# Design review: a minibinder for adenosylcobinamide kinase

The target is adenosylcobinamide kinase from Spirochaetota, possibly a single domain of it.

Target sequence: MKVLITGGIKSGKSSYALKIAGGFQGDKTFIATATAFDEEMKRRIEIHREERDPGFRTVEEPLYIQKAKGTNIVLDCLTMWMNNLFFNGIEDQWKEILTFFLNNLPENAVIVTNEVGLGNIPPDRISRKYNEYLAAANKLTAGKVDRVIMMISGIPLIVKDRKE

Starting binder sequence: GIDELLKYFEKFVEKISKKIAKVNMRYYFENMPDEEVEKILRELLKRTKSPDLKEVIEEVLKELN

Modelled complex:
Amino acid sequence: MKVLITGGIKSGKSSYALKIAGGFQGDKTFIATATAFDEEMKRRIEIHREERDPGFRTVEEPLYIQKAKGTNIVLDCLTMWMNNLFFNGIEDQWKEILTFFLNNLPENAVIVTNEVGLGNIPPDRISRKYNEYLAAANKLTAGKVDRVIMMISGIPLIVKDRKE
Amino acid sequence: GIDELLKYFEKFVEKISKKIAKVNMRYYFENMPDEEVEKILRELLKRTKSPDLKEVIEEVLKELN
Repeated sequence: MKVLITGGIKSGKSSYALKIAGGFQGDKTFIATATAFDEEMKRRIEIHREERDPGFRTVEEPLYIQKAKGTNIVLDCLTMWMNNLFFNGIEDQWKEILTFFLNNLPENAVIVTNEVGLGNIPPDRISRKYNEYLAAANKLTAGKVDRVIMMISGIPLIVKDRKE
Repeated sequence: GIDELLKYFEKFVEKISKKIAKVNMRYYFENMPDEEVEKILRELLKRTKSPDLKEVIEEVLKELN
């Protein structure tokens, strides 16, 4: 089963992603897109991940998520992934990278993202481009997964529940 | 360290925007305990010379409470 989880900050997205993936049979790969800048920050990130589920193996892949392989995967998250693309000046590759990733998803996958389009239209071109790209990435992903879940204050709401 | 993290957030706000930098900062620390995040953000606030980053940090600190 392929699942997209969206919502706001502290809505419970990451915890719910791990809950769903905890039900998968076999090894689980956690694709972390947040950038660790030093050994101390890396250890802090790893400690929090080790507290979740001992069956998860963490792979740090901030840019080229299509390269990460696994029998069962959790991607956390598309929001930070898009931030990383913009930070590294390769944001125009987003659709190619994501299309490849989505077309090669294993049977069981959970993808975490942030909901966009609920704020004011940004005045500058780069911020508008960012919102456009993240919204397009979320739409593309939602079309490729079996289930879309919106987290509201820790409560999951199923907004799409079908295959293909 | 803190110096690399400071340079990252300063470059992010300069290159993109304050609004998106706030989103980036919130999600960067999403899985850390709030009191740990507050300590890091207050240290960044003391060190940064960027008025834009100061504004972003102050907004995130308000939202932690």

However plausible they look, all structures and binding effects here are computed, not measured.

## 1. Y8S

Y8S ranks lower than the start, which remains the working design. In the binder's first helix, Y8 lies against target F37 and F87. With serine, the prediction yields no reliable binding arrangement, which suggests that these aromatic residues need a large partner.

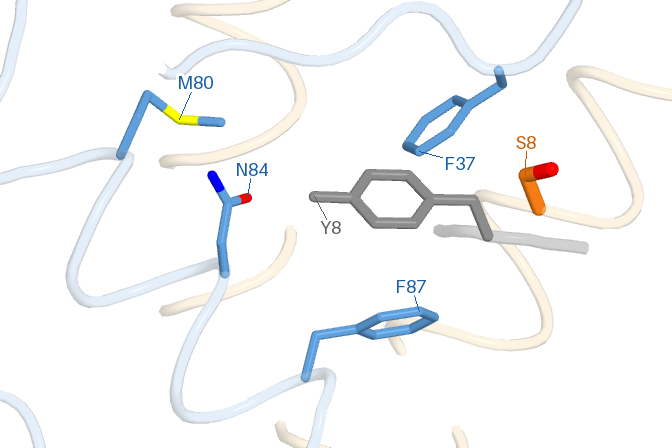
Y8S with target F37, M80, N84 and F87, showing the old side chain in gray, the new in orange and target residues in blue. Here and below, any dashes link polar atoms that lie close in one sampled model; some don't hold up in repeat predictions, and the text doesn't count them.

## 2. R26I

R26I leaves the ranking about the same and is not kept. Arginine and isoleucine both rest against target I9 from the second helix, so the contact probably depends on nonpolar carbon more than on charge.

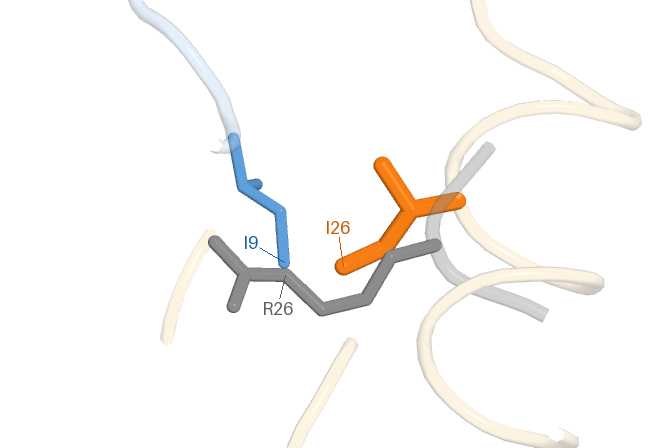
R26I beside target I9.

## 3. K19Y

K19Y is predicted to strengthen binding greatly and enters the working design. Lysine at this second-helix position only grazes target N120. Tyrosine fits against target P122, S127 and N131 and hydrogen-bonds to N131. Its broad ring and polar tip probably suit this partly polar surface better than a flexible, charged chain.

Elsewhere, binder V23 gains contact with target Y130, and binder E30 gains a hydrogen bond to the target K10 backbone. Binder Y27 loses its hydrogen bond to target K13, and binder Y28 its contact with target F37, so the effect may not be entirely local.

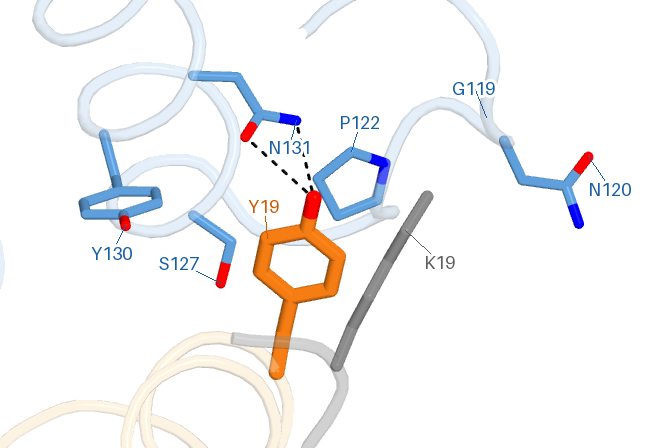
K19Y among target N120, P122, S127, Y130 and N131.

## 4. N24L

With N24L the modelled interface deteriorates sharply, so the working design keeps asparagine. Binder N24, in the second helix, both touches and hydrogen-bonds to target N83. Leucine still touches N83 and adds target M80, but its side chain cannot form the bond. Binder Y28 also regains target F37, while binder I16 loses target F86. The likely cost is covering the N83 amide without giving it a polar partner, which extra nonpolar contact does not repay.

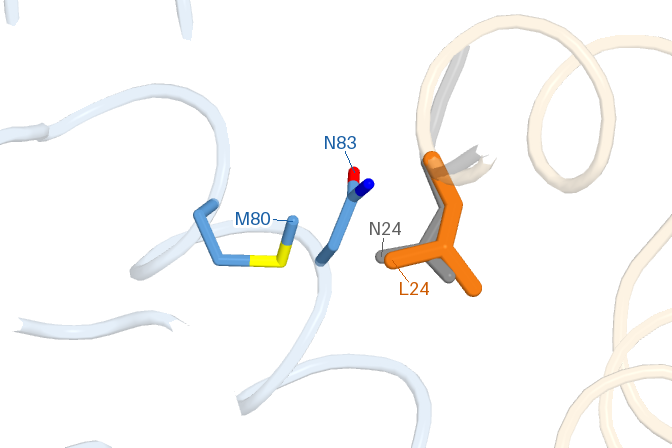
N24L with target M80 and N83.

## 5. I16T

I16T is expected to help and is carried forward. At the end of the first helix, isoleucine contacts target F86, F87 and I126. Threonine retains only F86, while neighbouring binder K15 settles against target F87. A smaller, more polar residue may let this helix end sit more comfortably, though the contacts alone do not explain the gain.

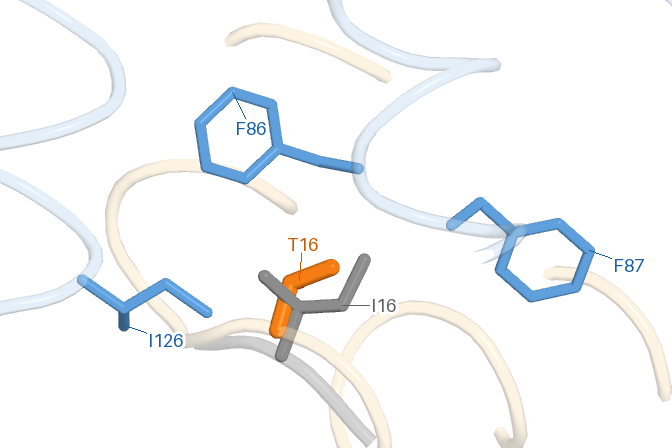
I16T near target F86, F87 and I126.

## 6. P33H

Predicted binding is essentially unchanged by P33H, and proline stays. In the working design at this stage, this loop residue has no consistent target partner. Histidine reaches target I47, but that added contact appears to be worth little.

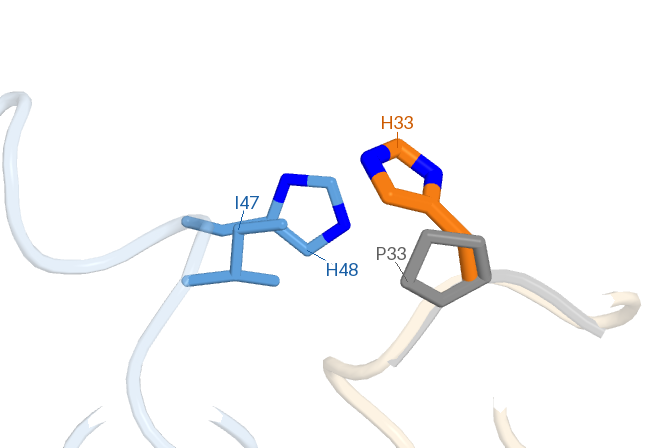
P33H alongside target I47 and H48.

## 7. K15Q

The K15Q variant ranks level with the working design and is set aside. Binder K15, in the first helix, lies against target F87 and hydrogen-bonds to its backbone, whereas glutamine only brushes target F87 and I126. The lysine's interactions therefore seem dispensable.

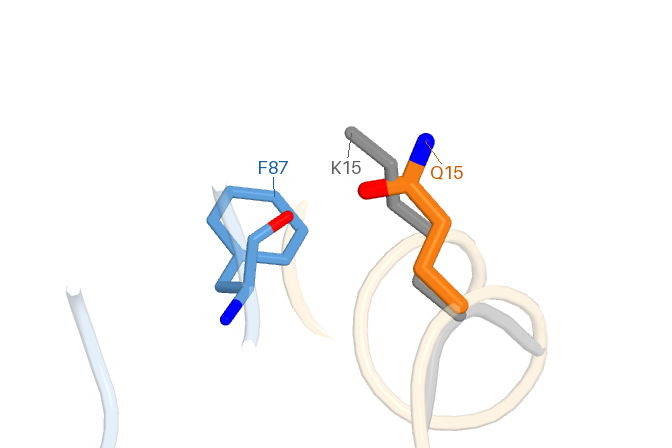
K15Q next to target F87.

## 8. Y27V

The modelled interface improves with Y27V, which joins the working design. From the second helix, tyrosine contacts target I9, T79, M80 and N114, with hydrogen bonds to N114 and the I9 backbone. Valine keeps just the nonpolar partners, I9 and M80, and binder Y28 stops packing against target T35.

A compact hydrophobic residue may fit here without the cost of burying a bulky ring and its hydroxyl. That is an inference, as the lost contacts by themselves would suggest the opposite outcome.

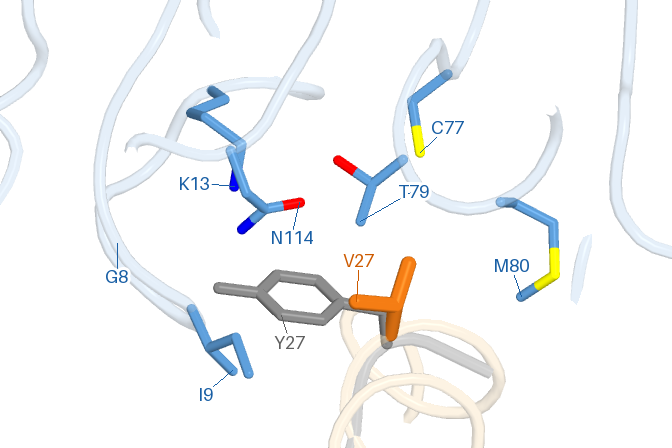
Y27V among target I9, K13, T79, M80 and N114.

## 9. F29L

F29L is expected neither to help nor to hurt, and is not adopted. Phenylalanine at the end of the second helix only skims target M41, and leucine has no stable partner, although binder M32 gains contact with target I45. Position 29 looks peripheral.

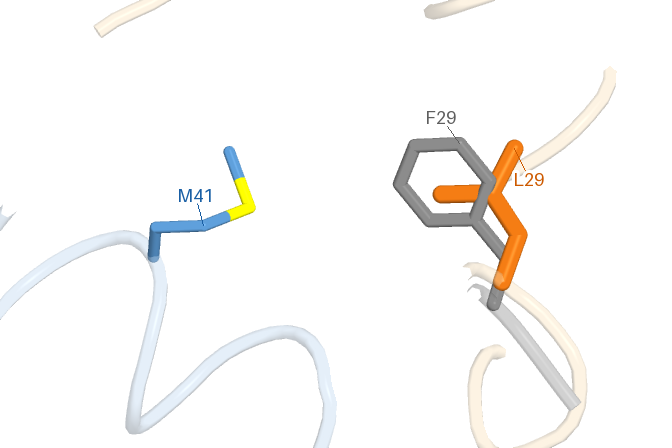
F29L near target M41.

## 10. G1R

G1R makes little difference to the ranking, so glycine remains. Either residue hydrogen-bonds to target D38 through the backbone at the binder's N-terminus. The variant also relieves the close approach of like charges between binder E4 and target D38, and brings binder N31 against target I47, without evident benefit.

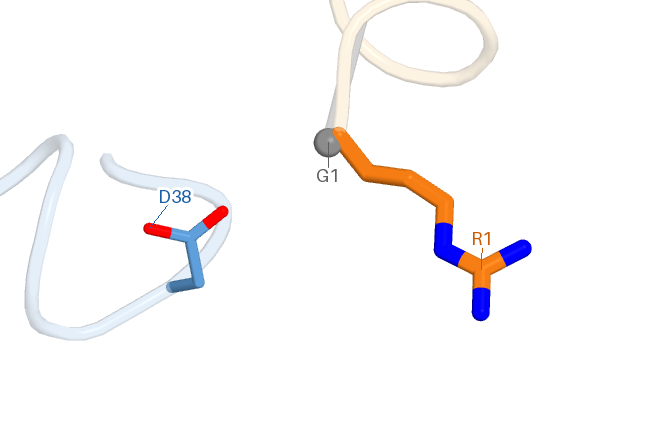
G1R beside target D38.

## 11. I40V

With I40V the modelled interface is about as good as before, and the replacement is dropped. Isoleucine in the third helix makes only glancing contact with target M41 and R44. Valine sits more firmly against R44, but this patch seems to offer little reward.

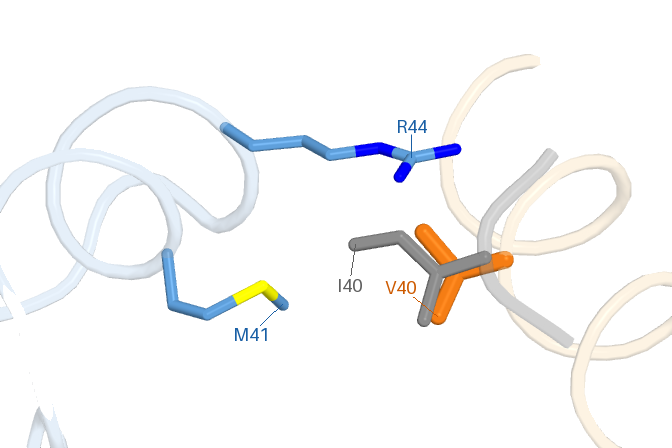
I40V with target M41 and R44.

## 12. N31Y

N31Y has no clear effect on predicted binding and is not retained. The loop asparagine hydrogen-bonds to target S14, while tyrosine leans on S14 and bonds to target D76 instead. Trading one polar partner for another may roughly cancel out.

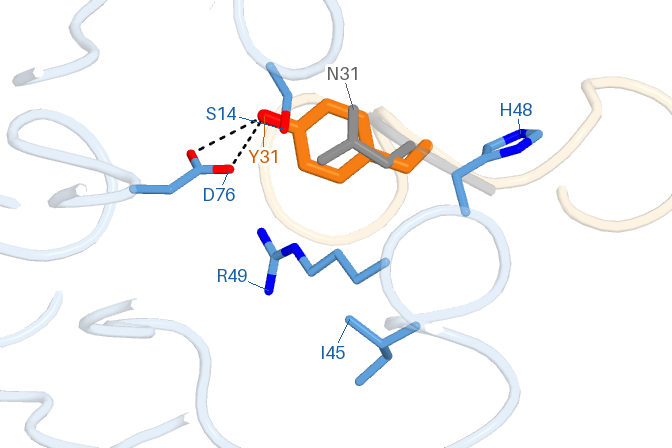
N31Y amid target S14, I45, H48, R49 and D76.

## 13. G1S

The ranking holds steady with G1S, leaving the working design as it is. The backbone hydrogen bond to target D38 persists, as it does with arginine, consistent with a terminal contact that needs no particular side chain.

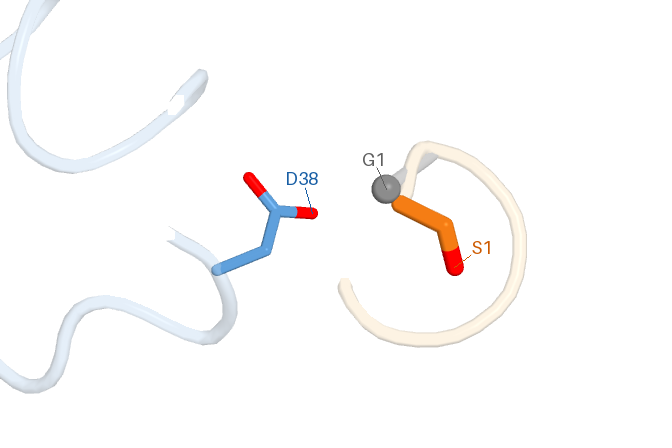
G1S beside target D38.

## 14. S17N

S17N is predicted to be about neutral, and serine is kept. In the loop between the first two helices, serine hydrogen-bonds to target S127, and asparagine adds a bond to target D124. Losses elsewhere may offset this: binder K15 no longer bonds to the target F87 backbone, binder I20 leaves target S127, and binder V27 leaves target I9.

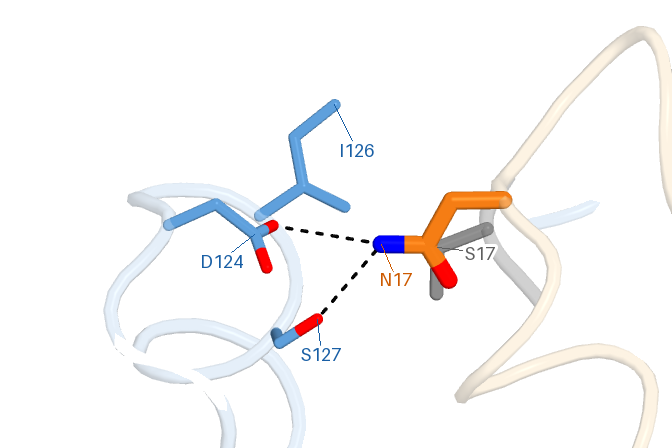
S17N with target D124, I126 and S127.

## 15. R26N

R26N ranks alongside the working design and is not taken up. Asparagine maintains the arginine's contact with target I9, though binder V27 loses its own. Charged, nonpolar and neutral polar residues all appear acceptable at position 26.

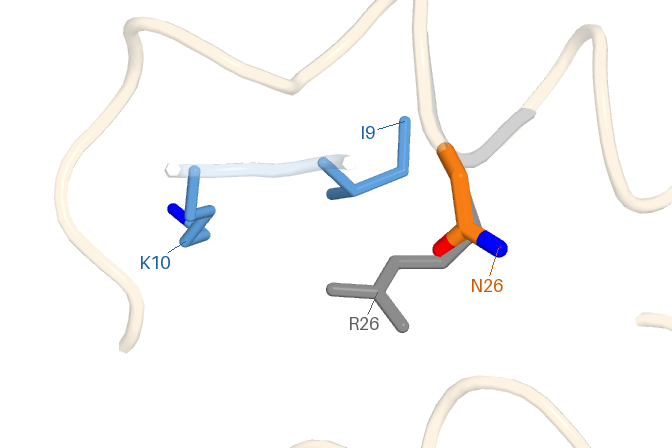
R26N near target I9 and K10.

## 16. E30T

Predicted binding hardly moves with E30T, so glutamate stays. In the loop after the second helix, binder E30 touches target I9, forms backbone-mediated hydrogen bonds with target K10 and makes a salt bridge to target K13. Threonine scarcely reaches I9 and K10. The glutamate's interactions may only just repay the cost of stripping water from charged groups.

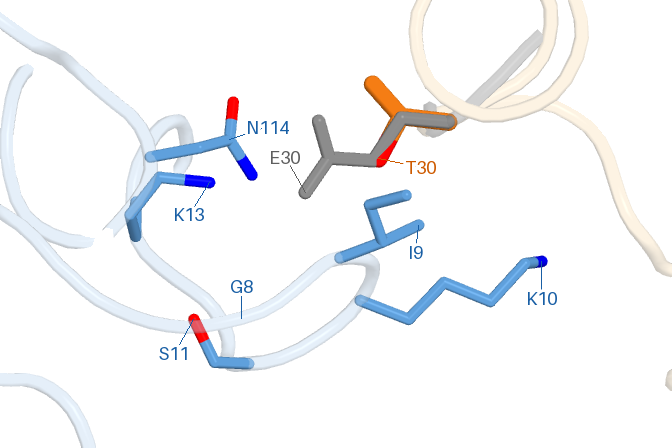
E30T with target I9, K10, S11 and K13.

## The final design and what the target wants

The best design overall is K19Y+I16T+Y27V, which ranks far higher than the start and has a confidently predicted interface.

Final binder sequence: GIDELLKYFEKFVEKTSKYIAKVNMRVYFENMPDEEVEKILRELLKRTKSPDLKEVIEEVLKELN

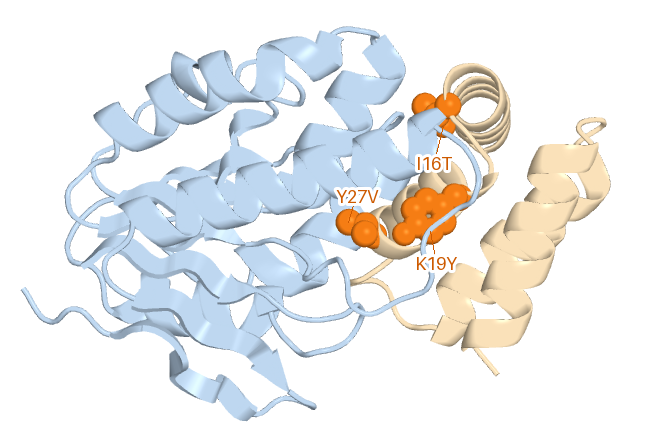
The final complex, with the target pale blue, the binder pale orange and side chains that differ from the start as orange spheres.

The predictions favor an interface carried by the binder's first two helices. They prefer a large aromatic residue at position 8 against target F37 and F87, tyrosine at 19 against target P122, S127 and N131, and a hydrogen-bonding asparagine at 24 facing target N83. Smaller side chains do better at two sites: threonine at 16 beside target F86, and valine at 27 against target I9 and M80.

The modelling argues against shrinking binder Y8 to serine, leaving lysine at 19, or trading the polar bond at 24 for hydrophobic contact. Binder positions 1, 15, 17, 26, 29, 30, 31, 33 and 40 tolerate the replacements tried without clear gain, so an extra contact there is not enough reason to expect stronger binding.